# Substitutions in a nanobody directed at a Nocardia acyl carrier protein

The most distinctive residue of the site was a serine, lying in the aspartate-serine-leucine motif through which acyl carrier proteins typically hold their phosphopantetheine arm. The target was an acyl carrier protein from Nocardia, possibly a single domain of it, and the binder was a 114-residue nanobody. All structures and changes in binding came from computation, and none was measured.

Target sequence: MDTVEKIRVIVAEQSGRPLGDIGPYSDLMTDLGLDSLQIVEIFVQVEDACGVRIPEKDTAGWRTVGDIVNYVVAKVN

Starting nanobody: QVQLVETGGGLVQPGGSLRLSCTASGFTFSSSWMTWYRQAPGKQRELVAVIETDPSDANYTDSVRGRFTISRDNTKNMVYLQMNSLKPEDTAVYYCNVVLDDSWGQGTQVTVSS

Structure prediction before any mutation:
Amino acid sequence: MDTVEKIRVIVAEQSGRPLGDIGPYSDLMTDLGLDSLQIVEIFVQVEDACGVRIPEKDTAGWRTVGDIVNYVVAKVN
Amino acid sequence: QVQLVETGGGLVQPGGSLRLSCTASGFTFSSSWMTWYRQAPGKQRELVAVIETDPSDANYTDSVRGRFTISRDNTKNMVYLQMNSLKPEDTAVYYCNVVLDDSWGQGTQVTVSS
Repeated sequence: MDTVEKIRVIVAEQSGRPLGDIGPYSDLMTDLGLDSLQIVEIFVQVEDACGVRIPEKDTAGWRTVGDIVNYVVAKVN
Repeated sequence: QVQLVETGGGLVQPGGSLRLSCTASGFTFSSSWMTWYRQAPGKQRELVAVIETDPSDANYTDSVRGRFTISRDNTKNMVYLQMNSLKPEDTAVYYCNVVLDDSWGQGTQVTVSS
């Protein structure tokens, strides 16, 4: 499973939404209804699944699934 | 560099209360989400609570919701965890952190035992 699909699956599982609803412009809070604890859980699971670190300082201004994907893809190549 | 010092742990009977404190430095505290985690013996560290930059925006794991309250004081760079109605399963070392940071303090031991 590629990196983008791993992230989309994690987000779908945490949000309870169908995988097809998870796109790059999906806002984590307003579109997907995630709260801050769920968002932090997503980040932790993405770090584990993709083998990357996501320091808090790098998440400033993140709102969407695409923000996560773009960051992680740049780190894993 | 992020530095975190947790205090306030101790031994308490079931049903009791404790208030944990965390002093944080090395980052822009007022602009960061802050967390509490705990780690029980033989278990993985688990997220307990998150507080956003607005102190009114806090979220909790199901096992502590209604019993624990996270709060923050941006003027003192402190985060707190008020723990009420404590149960033996709350026994753990408690850690605060800024969201997703790899640096950890020593933690503070909470033991709930009769």

Residues were numbered sequentially, without an antibody numbering scheme. In the starting model, the serine, target S36, began a helical face that continued through L37, V40 and F43. The nanobody covered this face with its three binding loops (CDR1 to CDR3) and framework residue L47. At each step, a script made substitutions in the parent, the best nanobody up to that point.

## 1. L100->G

In CDR3, L100 rested against target F43 and I54, and its backbone formed a hydrogen bond with target R53. The predicted effect of L100->G on binding was unfavorable, and the parent was kept. The variant could not be placed reliably on the target. Glycine probably both uncovered the hydrophobic patch and loosened the loop.

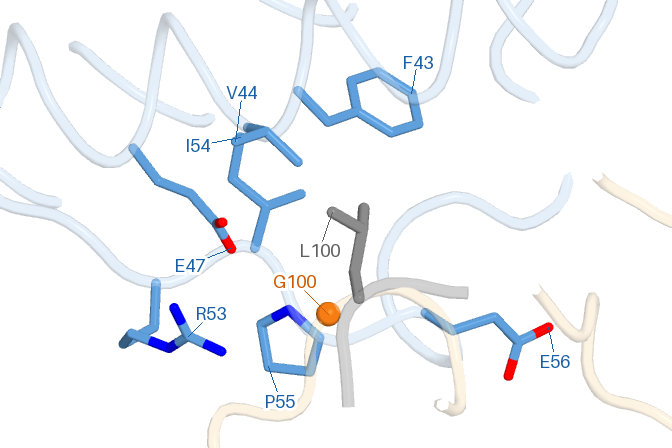
L100->G near target F43, R53 and I54, with the old side chain in gray, the new one in orange and target residues in blue. Here and below, any dashes link polar atoms that lie close in one sampled model; the description keeps to bonds found in a majority of the models.

## 2. N59->Y and V98->L

N59, in CDR2, touched target D35 and hydrogen-bonded to S36, while V98, in CDR3, lay against target E56. Against the parent, the variant with N59->Y and V98->L lost on predicted affinity. Its binding mode was uncertain. Either larger side chain could have crowded the interface.

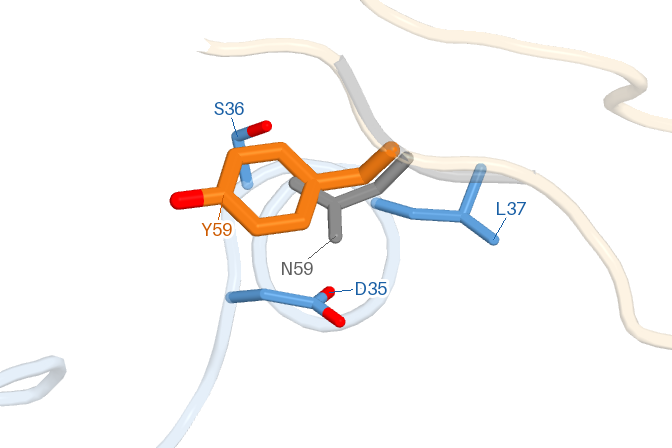
N59->Y beside target D35, S36 and L37.

## 3. N59->V

N59->V changed only the asparagine that met target D35 and S36. In silico, it appeared to weaken binding, and no dependable complex emerged. Valine has no polar side-chain group, so losing the hydrogen bond to the serine was a plausible cause.

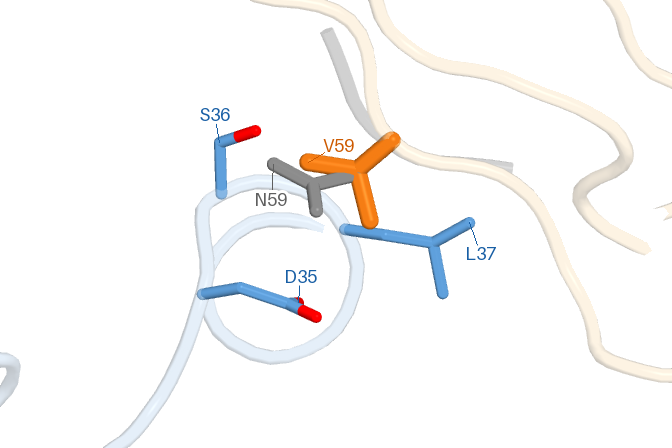
N59->V with target D35, S36 and L37.

## 4. E52->P, V99->T and D102->T

This step combined E52->P in CDR2 with V99->T and D102->T in CDR3. The old residues contacted target S36, V40 and R53, respectively, the last through a salt bridge. The computed effect on binding was adverse, and the new contacts were unresolved. Proline may have distorted CDR2, or the hydroxyl of T99 may have suited target V40 poorly.

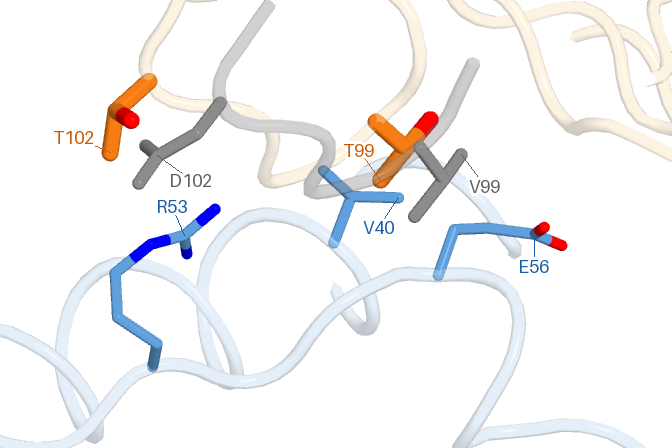
V99->T and D102->T near target V40, R53 and E56.

## 5. L100->I and D101->T

L100->I altered the leucine on target F43 and I54, and D101->T replaced a CDR3 neighbor that only grazed target R53. The variant fell behind the parent in predicted affinity and lacked a credible pose. Isoleucine is hydrophobic but branches closer to the backbone, so shape may have mattered, although T101 could also have been responsible.

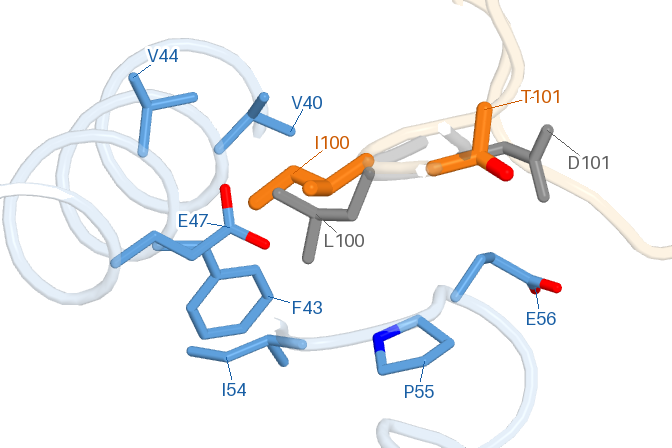
L100->I and D101->T near target F43, I54 and P55.

## 6. S32->K, L100->Y and D102->Y

S32, in CDR1, hydrogen-bonded to target E56, L100 covered target F43 and I54, and D102 paired with target R53. When S32->K, L100->Y and D102->Y were modelled together, binding looked weaker. The arrangement of the chains was doubtful. Lysine might complement a glutamate, but any such benefit was perhaps outweighed by the added bulk.

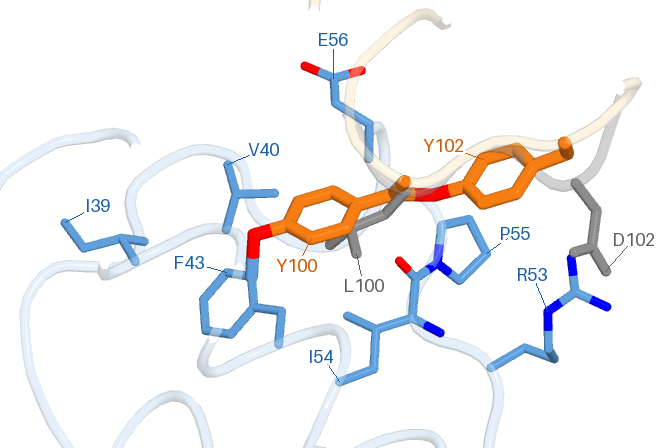
L100->Y and D102->Y near target F43, R53 and I54.

## 7. V99->F, L100->N and D101->Y

V99->F, L100->N and D101->Y changed consecutive CDR3 residues, which had touched target V40, the F43 and I54 patch, and the fringe of R53. Their predicted effect on binding was unfavorable, with no trustworthy placement. Two new rings and a polar amide in place of leucine may have spoiled the fit to this nonpolar surface.

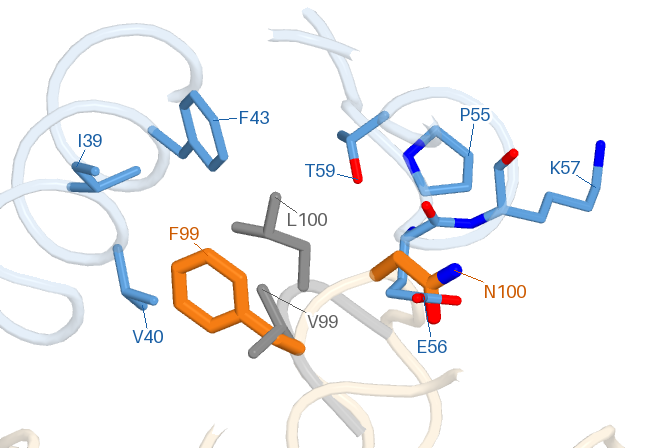
L100->N and V99->F, overlaid on the parent's pose, near target V40, F43 and E56.

## 8. E52->D, D101->E and D102->S

E52->D shortened the acid against target S36, D101->E lengthened the one skirting target R53, and D102->S removed the salt-bridge partner of R53. The parent again had the higher predicted affinity. The variant's interface was too uncertain to show which change was responsible.

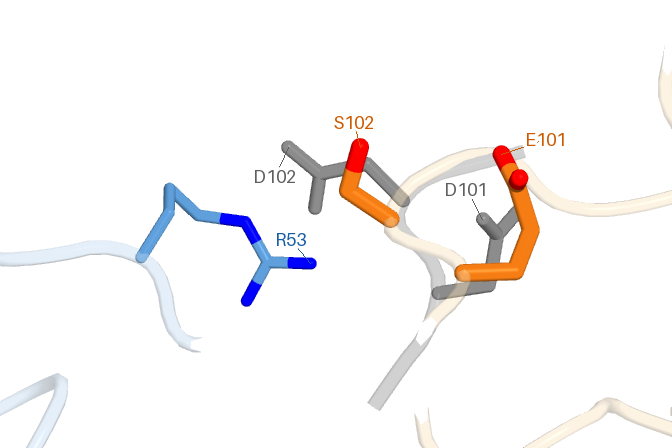
D102->S and D101->E, overlaid on the parent's pose, beside target R53.

## 9. D101->Q and D102->P

D101->Q and D102->P removed both the acid that brushed target R53 and the acid that formed a salt bridge with it. Modelled binding improved, and this variant became the parent.

Q101 made no persistent target contact, while P102 lay against target R53. The salt bridge was therefore dispensable here. Proline may have stiffened CDR3, or losing negative charge may have helped near an acidic target, but neither substitution was tested alone.

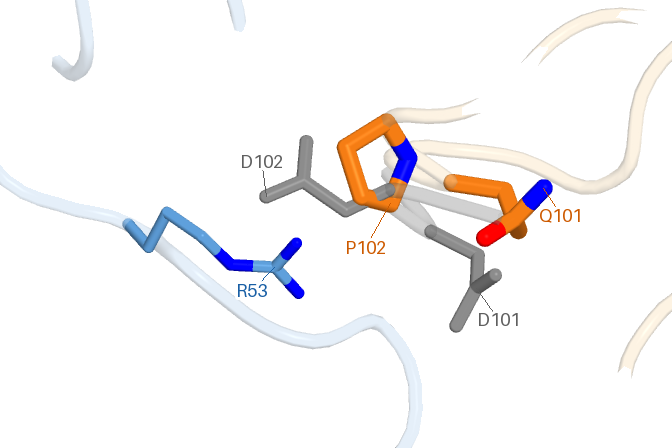
D102->P and D101->Q beside target R53.

## 10. D57->I

D57->I replaced a CDR2 residue with no lasting target contact. The predicted effect on binding was essentially null, so the parent stayed. Isoleucine also remained clear of the target, which probably explained the tolerance of such different chemistry.

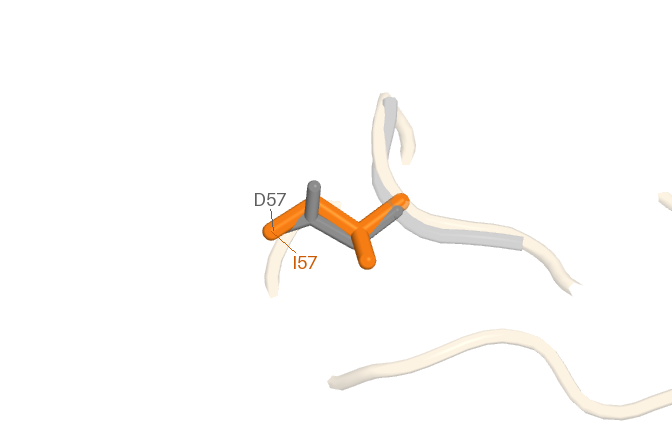
D57->I, with no target residue near enough to be drawn.

## 11. V99->M and L100->Q

In this parent, V99 touched target V40 and E56, and L100 touched target F43 and I54. The variant with V99->M and L100->Q lost heavily on predicted affinity and had no well-defined pose. A polar glutamine may have suited the phenyl ring poorly, but the longer methionine could equally have disturbed the loop.

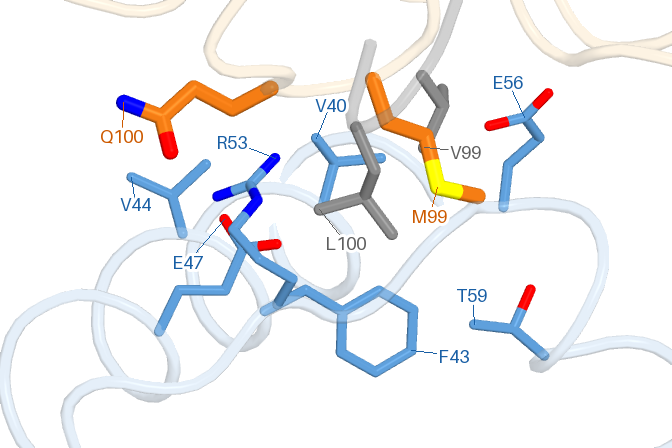
L100->Q and V99->M near target V40, F43 and E56.

## 12. Q101->N

Q101->N shortened a CDR3 side chain that did not steadily engage the target. In silico, binding strengthened, and the variant was adopted as the parent, retaining P102. N101 made no steady contact either, so the contacts did not explain the gain. An effect on loop conformation was possible.

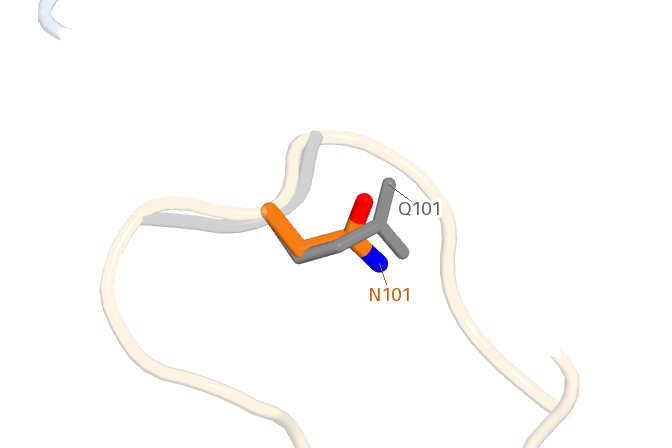
Q101->N, with no target residue within drawing distance.

## 13. S31->T, W33->Y and N59->K

In CDR1, S31 lightly touched target E56, and W33 lay over target S36 and V40. N59 still met target D35 and hydrogen-bonded to S36. Together, S31->T, W33->Y and N59->K had a strongly unfavorable predicted effect, leaving the complex ill defined. Tyrosine may have covered less of the helix than tryptophan, and lysine may have been too long to reproduce the bond to the serine.

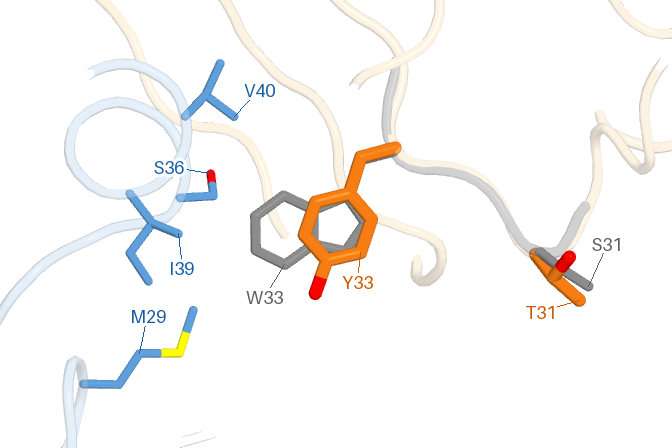
W33->Y and S31->T, overlaid on the parent's pose, near target M29, S36 and V40.

## 14. S32->D, E52->Y and V99->G

S32->D, E52->Y and V99->G replaced a serine just reaching target E56, a glutamate against target S36, and the valine on target V40 and E56. Predicted affinity fell far below the parent's, and no reliable pose was found. Charge repulsion from E56, crowding at S36 and lost cover over V40 were all possible causes.

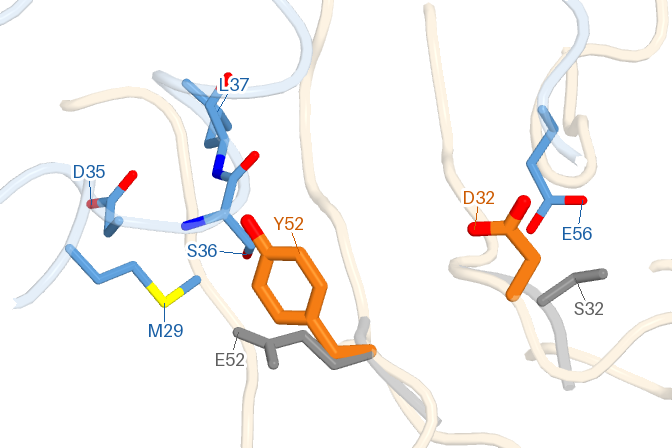
E52->Y and S32->D, overlaid on the parent's pose, near target D35, S36 and E56.

## 15. V50->I and L100->N

V50->I enlarged a CDR2 residue nestled against target S36, L37 and V40, while L100->N changed the leucine on target F43 and I54. Modelled binding was much weaker, and the placement was uncertain. Position 50 may have lacked spare room, and asparagine, as in step 7, probably matched the hydrophobic patch poorly.

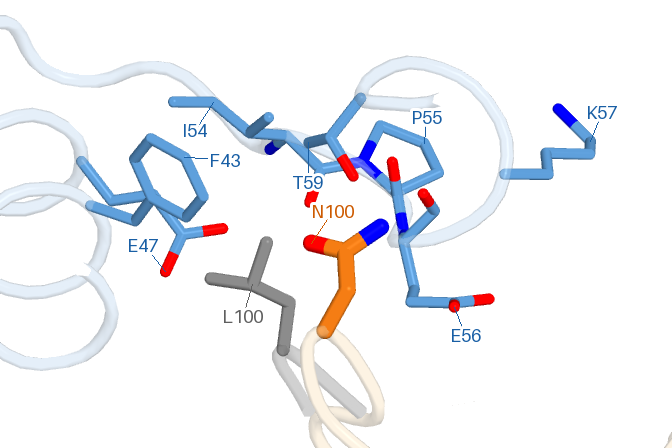
L100->N, overlaid on the parent's pose, near target F43, I54 and P55.

## 16. V99->M

V99->M alone lengthened the side chain against target V40 and E56. Its computed effect on binding was strongly adverse, and the variant had no convincing pose. With N101 and P102 in place, this parent's loop may have been unable to seat the methionine.

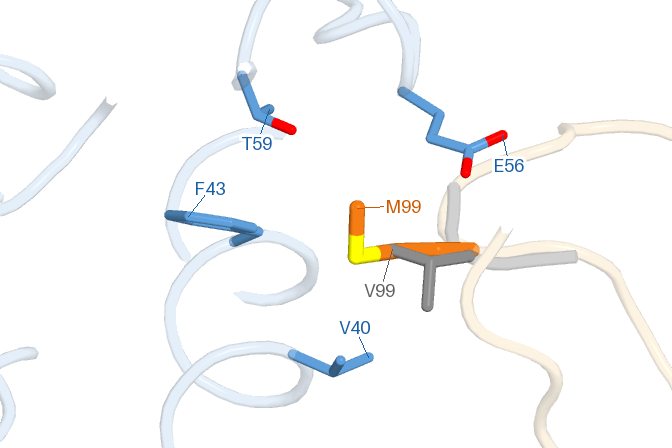
V99->M among target V40, F43, E56 and T59.

## 17. D57->I, V99->M and N101->D

This step combined V99->M, at the contact with target V40 and E56, with D57->I and N101->D, at positions lacking steady contacts. The variant won on predicted affinity by a wide margin and became the parent.

M99 kept the contacts with target V40 and E56 and also reached F43. D101 grazed target P55 and E56, while I57 remained out of contact. Elsewhere in the nanobody, T35 met target V40, E52 gained a hydrogen bond to target S36, V98 met target E56, and L100 left target I54.

These shifts suggested that the interface had resettled, with the flexible methionine bridging two hydrophobic residues. Because V99->M alone had been predicted to be harmful, the gain depended on one or both accompanying substitutions. D57->I had been neutral on an earlier parent, which hinted at a role for D101 without establishing it.

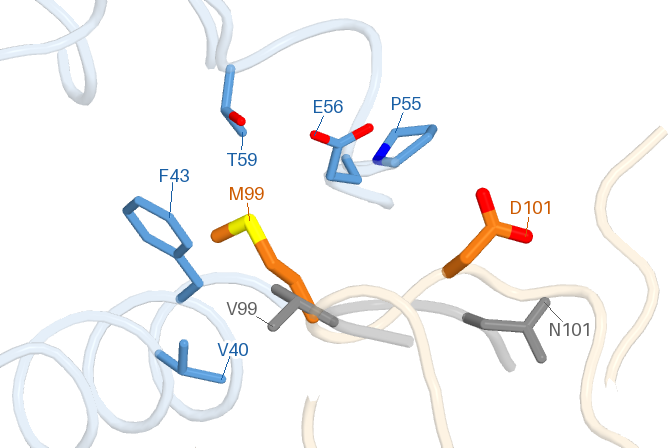
V99->M and N101->D near target V40, F43, P55 and E56.

## 18. A58->R, M99->F and P102->D

A58->R changed a CDR2 residue without steady contacts, M99->F replaced the methionine on target V40, F43 and E56, and P102->D replaced the proline now resting on target P55. In silico, binding deteriorated sharply, and the parent was retained. The new contacts could not be assigned. A rigid ring may have fitted poorly where methionine could bend, or losing proline may have relaxed the loop.

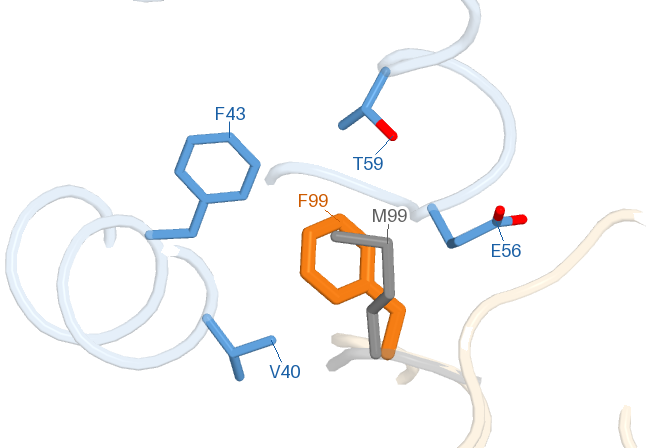
M99->F among target V40, F43, E56 and T59.

## What the predictions favored at this site

The best design was that of step 17. It differed from the start by D57->I, V99->M and D102->P, position 101 having returned to aspartate. Its predicted binding was far better than the starting nanobody's, and its interface was modelled with confidence.

Final nanobody: QVQLVETGGGLVQPGGSLRLSCTASGFTFSSSWMTWYRQAPGKQRELVAVIETDPSIANYTDSVRGRFTISRDNTKNMVYLQMNSLKPEDTAVYYCNVMLDPSWGQGTQVTVSS

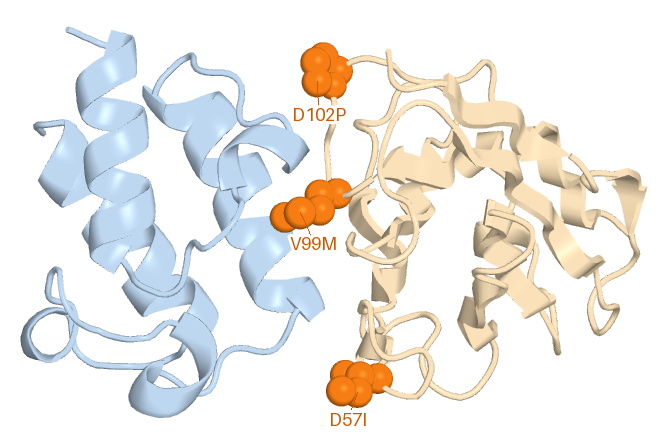
The final complex, with the target in pale blue, the binder in pale orange and side chains differing from the start as orange spheres.

The predictions favored hydrophobic cover along the target helix. Binder W33, T35, L47, V50 and M99 surrounded target V40, with W33 extending to target M29 and I39, and L47 and V50 to target L37. Binder M99 and L100 shared target F43, and L100 also reached target V44 and E47. Flexible, nonaromatic side chains suited this part of CDR3, although methionine at 99 was favored only alongside I57 and D101.

Polar partners were favored at the margins: binder E52 and N59 hydrogen-bonded to target S36, and binder S32 to target E56. Proline at binder position 102, against target P55, accompanied every predicted improvement, and the original salt bridge was unnecessary.

The clearest substitutions to avoid were glycine at binder position 100 and valine at 59, each predicted to weaken binding alone. Every other replacement of L100 or N59, and phenylalanine at 99, was also disfavored, though only in combinations. The predictions thus favored keeping leucine on target F43 and asparagine at target S36, and judging CDR3 substitutions together with their neighbors.